User: The target is the flagellum biosynthesis protein FlbT from Rhodospirillales.

Target sequence: MPLKITLAPEEKIIVNGAVLANAGHPATLTVLNQAQILRGKDILTEAEATSPATRIYFVLQCLYLFPDRAEDYRRAAEGFLADYAAAAPSGTAIVATIVEQLTAGHIYQALRAARKLLAHEKEILAHVSDPA

Starting nanobody binder: QVQLQESGGGLVQAGGSLRLSCAASGSLTGVLFTGWYRQAPGKEREFVAAINSRGGTNYADSVKGRFTISRDNAKNTVYLQMNSLKPEDTAVYYCAVHTVSRGFSSYWGQGTQVTVSS

Here is the predicted structure of the unmutated complex.
């Protein structure tokens, strides 16, 4: 199924590791075959990966964007996911989705599931500040 | 390399109770958690409950207060106690073990039918 991507002016996208920016008017691109694509709003920088969930997201992002370096990223993801599941049982459904997608080789779907883990971590931190 | 055998499903009246069992055998190293999932006809599979390696539990909002997940380590068996059952709980229930020892793996049972009549 072809993927259609609409880029606003100055919007960035990564395609197979190359960073592209739309330098002009809004444009719609059709991706005709398989490619590793990540939109700028979905990119997490290494400096931003300061929490358990952001570290998981960052490593999965790298696994997705750089499959030829997968072994180190996969090993890091294994460790981070195990630690998260052990420490935050309320996140186990999300971790399960991530693991299922990684088991099936669907790295992009695993990365998208990890966005929910970011939100879940935020929610956990909010509830820890509520002593009732 | 994990084999799962579910049991305990059946037909029950609304308000009744059932206990599901998931017996695990094989290599159990690197287990993140064991979970229960369910799938009603025409719907996507959904999360029900999980128990992690440290005994921590998690429940879907729709079952909190009615369902309890527990584990018997001596029998390598995880249970789902389902109380106050509603017709909406009717589904095939699956157990799953998620592991990360040498890569990611998810192991699923065959499923057991739970039918709650009104």
């Amino acid at each position: 199924m072809p993927l259609k991507i609409t880029l606003a002016p100055e919007e960035k996208i990564i395609v197979n590791g190359a960073v592209l920016a739309n330098a002009g008017h809004p444009a719609t691109l059709t991706v005709l075959n398989q490619a590793q694509i990540l939109r700028g709003k979905d990119i997490l920088t290494e400096a931003e990966a300061t929490s358990p969930a952001t570290r998981i997201y960052f490593v999965l992002q790298c696994l997705y964007l750089f499959p030829d370096r997968a072994e180190d990223y996969r090993r890091a993801a294994e460790g981070f996911l195990a630690d998260y599941a052990a420490a935050a049982p309320s996140g186990t459904a999300i971790v399960a989705t991530i693991v299922e997608q990684l088991t099936a080789g669907h790295i992009y779907q695993a990365l998208r599931a990890a966005r929910k883990l970011l939100a879940h971590e935020k929610e956990i931190l909010a509830h820890v500040s509520d002593p009732a | 390399q994990v084999q799962l055998q579910e049991s305990g499903g059946g037909l029950v009246q609304a308000g009744g109770s059932l206990r599901l069992s998931c017996a695990a055998s094989g290599s159990l190293t690197g287990v993140l958690f064991t979970g229960w999932y369910r799938q009603a006809p025409g719907k996507e599979r959904e999360f029900v409950a999980a128990i992690n390696s440290r005994g921590g539990t998690n429940y879907a909002d729709s079952v909190k207060g009615r369902f309890t997940i527990s584990r018997d380590n001596a029998k390598n068996t995880v249970y789902l106690q389902m109380n106050s059952l509603k017709p909406e709980d009717t589904a095939v229930y699956y157990c799953a073990v998620h592991t990360v020892s040498r890569g990611f793996s998810s192991y699923w049972g065959q499923g057991t039918q739970v039918t709650v009549s009104s």

Advisor: The structures and binding effects are all computed rather than measured, and may be mistaken.

User: Explain what changing the binder's asparagine 58 to methionine and phenylalanine 104 to leucine does to binding.

Advisor: It is predicted to impair binding. In the starting design, our baseline, Asn58 in CDR2 rests on target Pro89 and Ser90 and hydrogen-bonds to Thr92 and the Ser90 backbone. Phe104 in CDR3 covers target Arg74, Ala77, Glu78, Leu81, Val99 and Leu102. Methionine lacks the amide and leucine offers less surface, so either could be responsible; the mutant cannot be placed reliably.

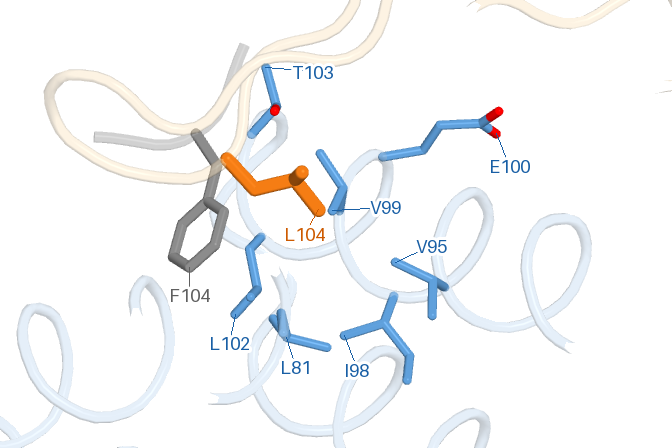
Phenylalanine 104 to leucine, overlaid on the baseline pose, with the old side chain gray, the new one orange and target residues including Leu81, Val99 and Leu102 blue. Each close-up shows one of several predicted models, with close polar atoms joined by dashes; the description keeps to bonds found in a majority of the models.

User: How would you characterise the impact of phenylalanine 33 to histidine on the bound state?

Advisor: The modelled bound state is destabilised. Phe33 in CDR1 lies against target Thr92, Val95 and Ala96. Histidine's placement is uncertain, but its polar ring probably suits this largely nonpolar patch less well.

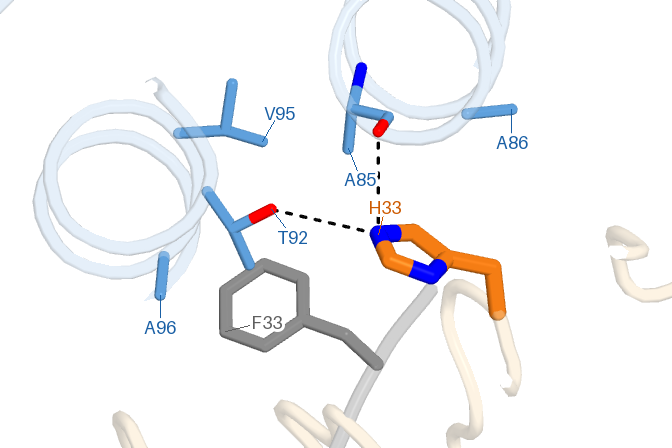
Phenylalanine 33 to histidine, with target Thr92, Val95 and Ala96.

User: What would you expect phenylalanine 33 to leucine and histidine 98 to tyrosine to do to binding strength?

Advisor: I would expect them to weaken it. Leucine shrinks the side chain facing target Thr92, Val95 and Ala96, while tyrosine enlarges a CDR3 residue that meets target Ala96 and Glu100. No dependable structure emerges, and the two effects cannot be separated.

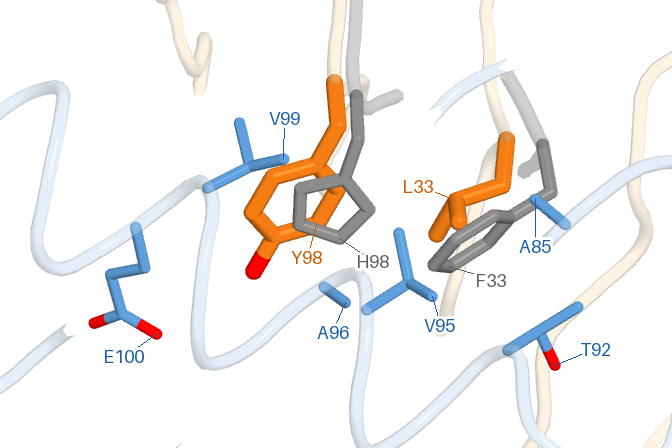
Phenylalanine 33 to leucine and histidine 98 to tyrosine, with target Thr92, Val95, Ala96 and Glu100.

User: What do threonine 99 to leucine and serine 106 to glycine do to binding?

Advisor: They impair predicted binding. Both CDR3 residues only graze the target in the baseline: Thr99 at Val99, and Ser106 at Val99, Glu100 and Thr103. Such light contacts do not explain the result, and the mutant's position is unresolved.

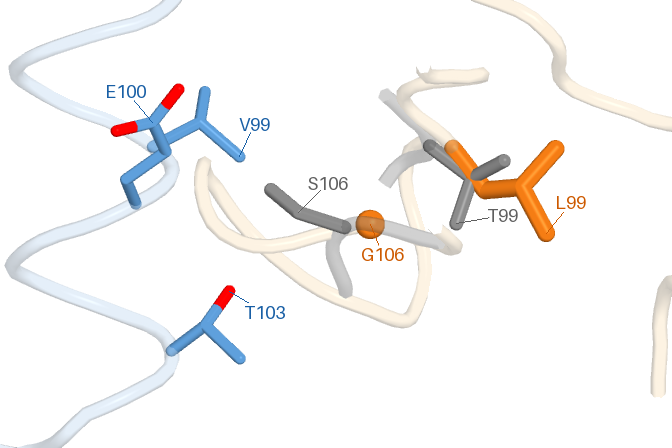
Threonine 99 to leucine and serine 106 to glycine, overlaid on the baseline pose, with target Val99, Glu100 and Thr103.

User: How do phenylalanine 33 to asparagine and phenylalanine 104 to leucine affect the bound state?

Advisor: It is predicted to be destabilised. The binder gives up one ring against target Thr92, Val95 and Ala96, and another against the patch around Leu81 and Leu102. Lost nonpolar packing is a plausible cause, though the new contacts are uncertain.

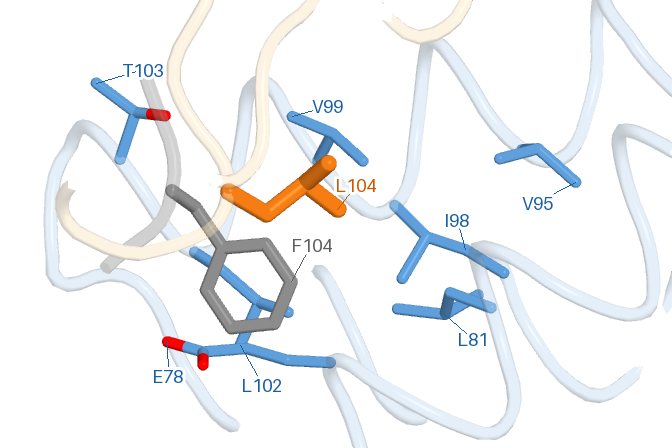
Phenylalanine 104 to leucine, overlaid on the baseline pose, with target Glu78, Leu81, Val99 and Leu102.

User: What would you expect from glycine 103 to leucine, if anything?

Advisor: Weaker binding is expected. The backbone of Gly103 in CDR3 hydrogen-bonds to target Glu78, whereas the mutant finds no convincing fit. Glycine permits tight turns and close approaches, so a side chain may distort the loop or crowd the target.

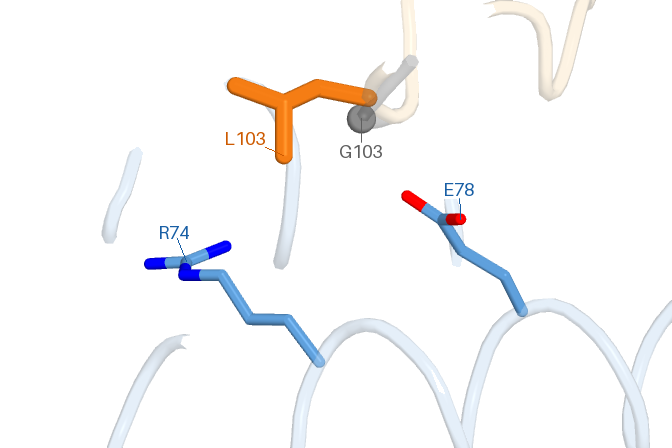
Glycine 103 to leucine, with target Arg74 and Glu78.

User: Explain what threonine 29 to serine and asparagine 52 to aspartate do.

Advisor: They are predicted to impair binding. Thr29 in CDR1 has no lasting target contact, but Asn52 in CDR2 hydrogen-bonds to the backbone of target Ala85 and Ala86. Aspartate cannot donate hydrogen bonds to backbone carbonyls, which may matter, although neither substitution is isolated and the mutant's pose is unclear.

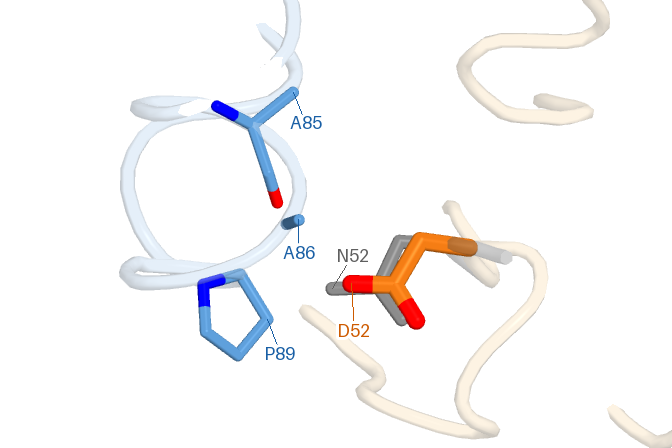
Asparagine 52 to aspartate, overlaid on the baseline pose, with target Ala85, Ala86 and Pro89.

User: How would you characterise the impact of glycine 56 to serine and asparagine 58 to glycine?

Advisor: The computed bound state is destabilised. Gly56 in CDR2 merely brushes target Pro89, while Asn58 hydrogen-bonds to target Ser90 and Thr92. Removing the amide or altering the loop's flexibility could be the cost; there is no trustworthy pose to consult.

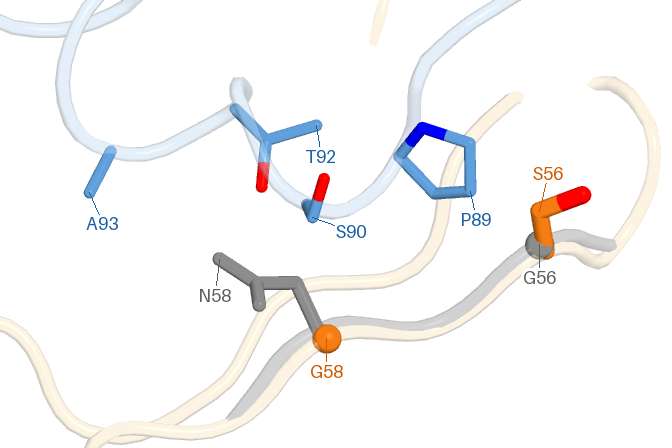
Glycine 56 to serine and asparagine 58 to glycine, overlaid on the baseline pose, with target Pro89, Ser90 and Thr92.

User: What should serine 106 to threonine do to binding strength?

Advisor: Probably weaken it, according to the prediction. Binder Ser106 only skims target Val99, Glu100 and Thr103, and threonine's contacts cannot be assigned. Why an extra methyl group matters is unexplained.

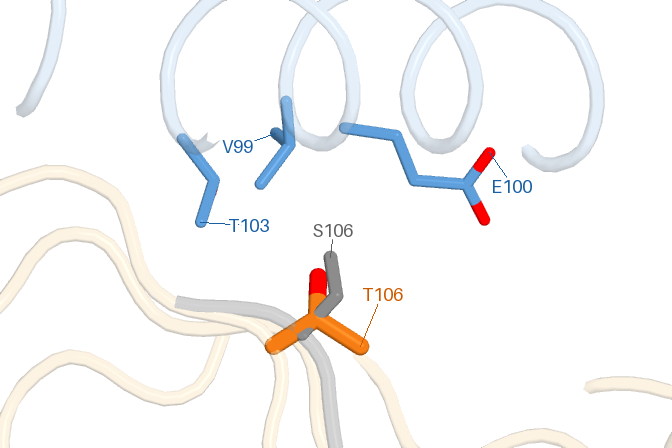
Serine 106 to threonine, with target Val99, Glu100 and Thr103.

User: What do glycine 103 to serine and phenylalanine 104 to leucine do to binding?

Advisor: They impair modelled binding, so the starting design remains the baseline. Gly103 bonds to target Glu78, and Phe104 spreads over the neighbouring helical surface. The mutant has no well-defined placement; a stiffer turn, reduced packing or both may be to blame.

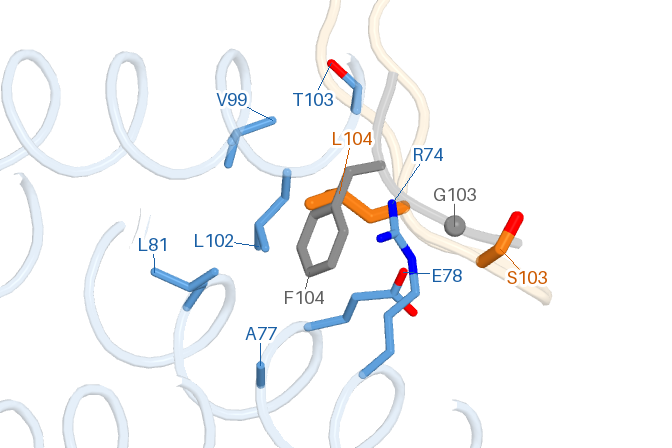
Glycine 103 to serine and phenylalanine 104 to leucine, with target Arg74, Glu78, Leu81 and Leu102.

User: How do phenylalanine 33 to leucine and serine 105 to tyrosine affect the bound state?

Advisor: It is predicted to be greatly stabilised, and both substitutions enter the baseline. Leu33 keeps the packing on target Thr92 and Val95, though not Ala96. In CDR3, Ser105 hardly reaches target Val99 and Thr103, whereas Tyr105 makes a backbone hydrogen bond to Thr103, as binder Ser106 now does too.

Binder Leu32 gains contact with target Leu81, and binder His98 shifts from target Glu100 to Val99. Binder Phe104 and Trp108 lose contact with target Val99 and Glu100, respectively. Tyrosine may help seat the loop backbone against the helix. Leu33 fares worse when paired with Tyr98, so context appears to matter, and neither substitution earns the credit alone.

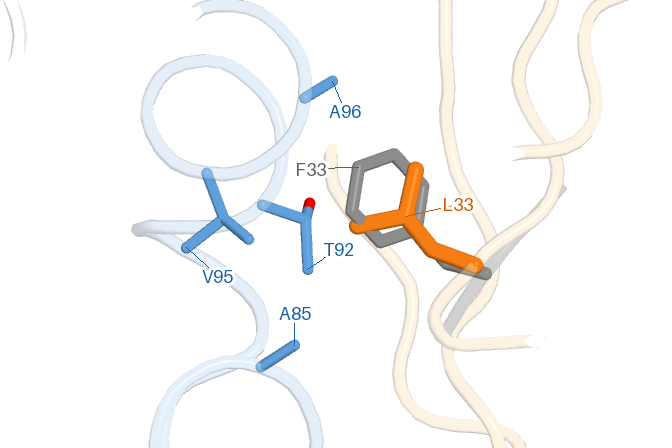
Phenylalanine 33 to leucine, with target Thr92, Val95 and Ala96.

User: What would you expect from leucine 33 to alanine and asparagine 58 to glutamate?

Advisor: I would expect weaker binding than the new baseline. Ala33 loses target Val95 and scarcely reaches Thr92. Glu58 still rests on target Ser90 but leaves Pro89, exchanging asparagine's hydrogen bonds for ones to the backbone of Thr92 and Ala93. Binder Asn52 also loses its bond to target Ala86. New packing by binder Leu32 on target Val95, and Phe104 on target Val99, apparently does not compensate.

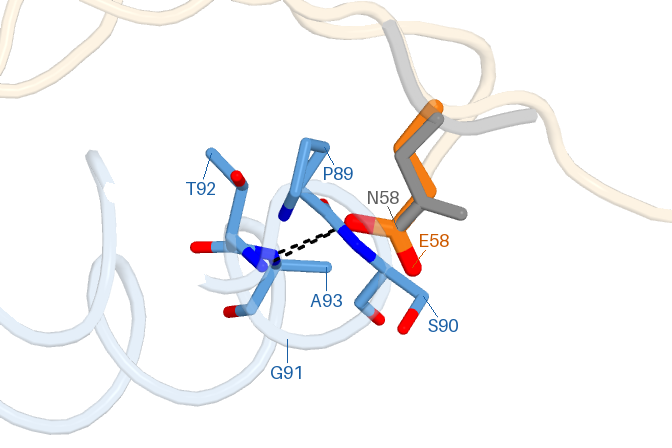
Asparagine 58 to glutamate, with target Pro89, Ser90, Thr92 and Ala93.

User: Explain what alanine 50 to leucine does to binding.

Advisor: It is predicted to enhance binding, and joins the baseline. Ala50 in CDR2 just grazes target Thr92, while leucine sits against both Thr92 and Ala93, probably filling spare space with nonpolar surface. Binder Leu33 picks up target Ala96, and Asn58 adds a hydrogen bond to the target's Pro89 backbone. Binder His98 returns from target Val99 to Glu100, and Leu32 releases target Leu81.

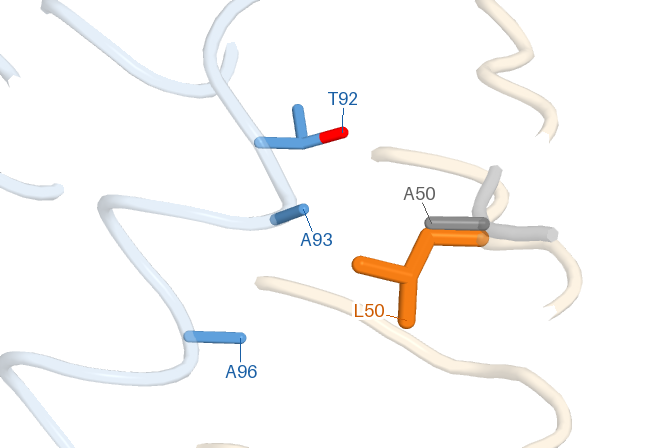
Alanine 50 to leucine, with target Thr92, Ala93 and Ala96.

User: How would you characterise the impact of arginine 54 to leucine and valine 100 to asparagine?

Advisor: The modelled bound state is greatly destabilised. Arg54 in CDR2 leans on target Ala86, and Val100 in CDR3 on target Glu78. One substitution removes a long charged side chain and the other makes a nonpolar one polar. Either might disturb packing, but with no reliable mutant structure, the size of the effect is unexplained.

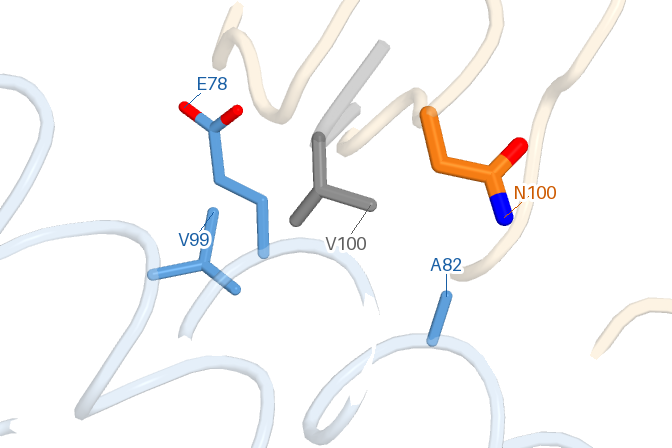
Valine 100 to asparagine, with target Glu78, Ala82 and Val99.

User: What would you expect leucine 33 to alanine to do on its own?

Advisor: I would expect it to weaken binding greatly. Leu33 spans target Thr92, Val95 and Ala96, and alanine's methyl group is probably too short to cover them. This mutant cannot be positioned with confidence, but the earlier one carrying Ala33 shows just such a loss of reach.

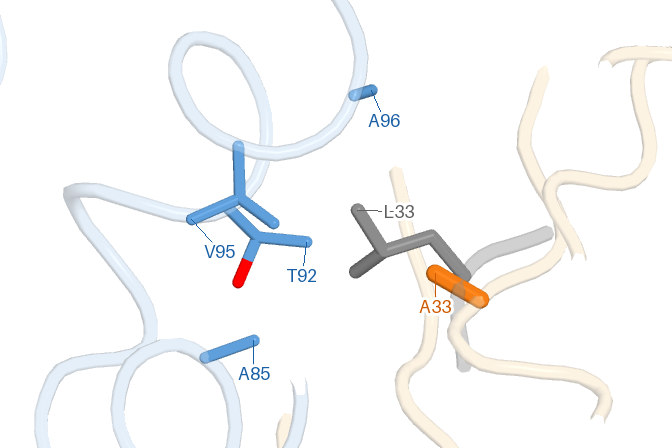
Leucine 33 to alanine, with target Thr92, Val95 and Ala96.

User: Which design is best overall?

Advisor: The one carrying phenylalanine 33 to leucine, alanine 50 to leucine and serine 105 to tyrosine. It is predicted to bind far better than the start, with a confidently modelled interface.

Final sequence: QVQLQESGGGLVQAGGSLRLSCAASGSLTGVLLTGWYRQAPGKEREFVALINSRGGTNYADSVKGRFTISRDNAKNTVYLQMNSLKPEDTAVYYCAVHTVSRGFYSYWGQGTQVTVSS

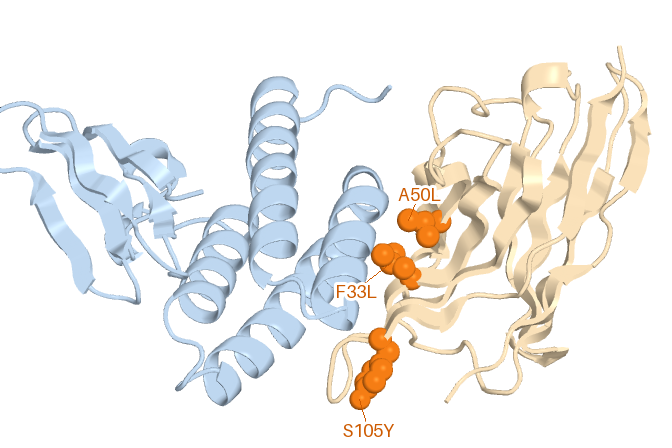
The whole final complex, with the target pale blue, the binder pale orange and the substituted Leu33, Leu50 and Tyr105 side chains as orange spheres.

User: What does this target want from a binder?

Advisor: The predictions favour nonpolar side chains against the helical patch of target Thr92, Ala93, Val95 and Ala96, supplied by binder Leu33, Leu50 and framework Phe47. Alongside, they favour keeping the amides of binder Asn52 and Asn58, which hydrogen-bond to the target backbone at Ala85, Pro89 and Ser90.

In CDR3, they favour glycine at 103 beside target Glu78, a broad ring at 104 across target Arg74, Ala77, Glu78 and Leu102, and backbone hydrogen bonds from Phe104, Tyr105 and Ser106 to target Thr103.

They argue against alanine or histidine at binder position 33, leucine at 103 and threonine at 106. Replacing binder Asn52, Arg54, Asn58, His98, Val100 or Phe104 also looks unfavourable, though that evidence comes only from paired substitutions.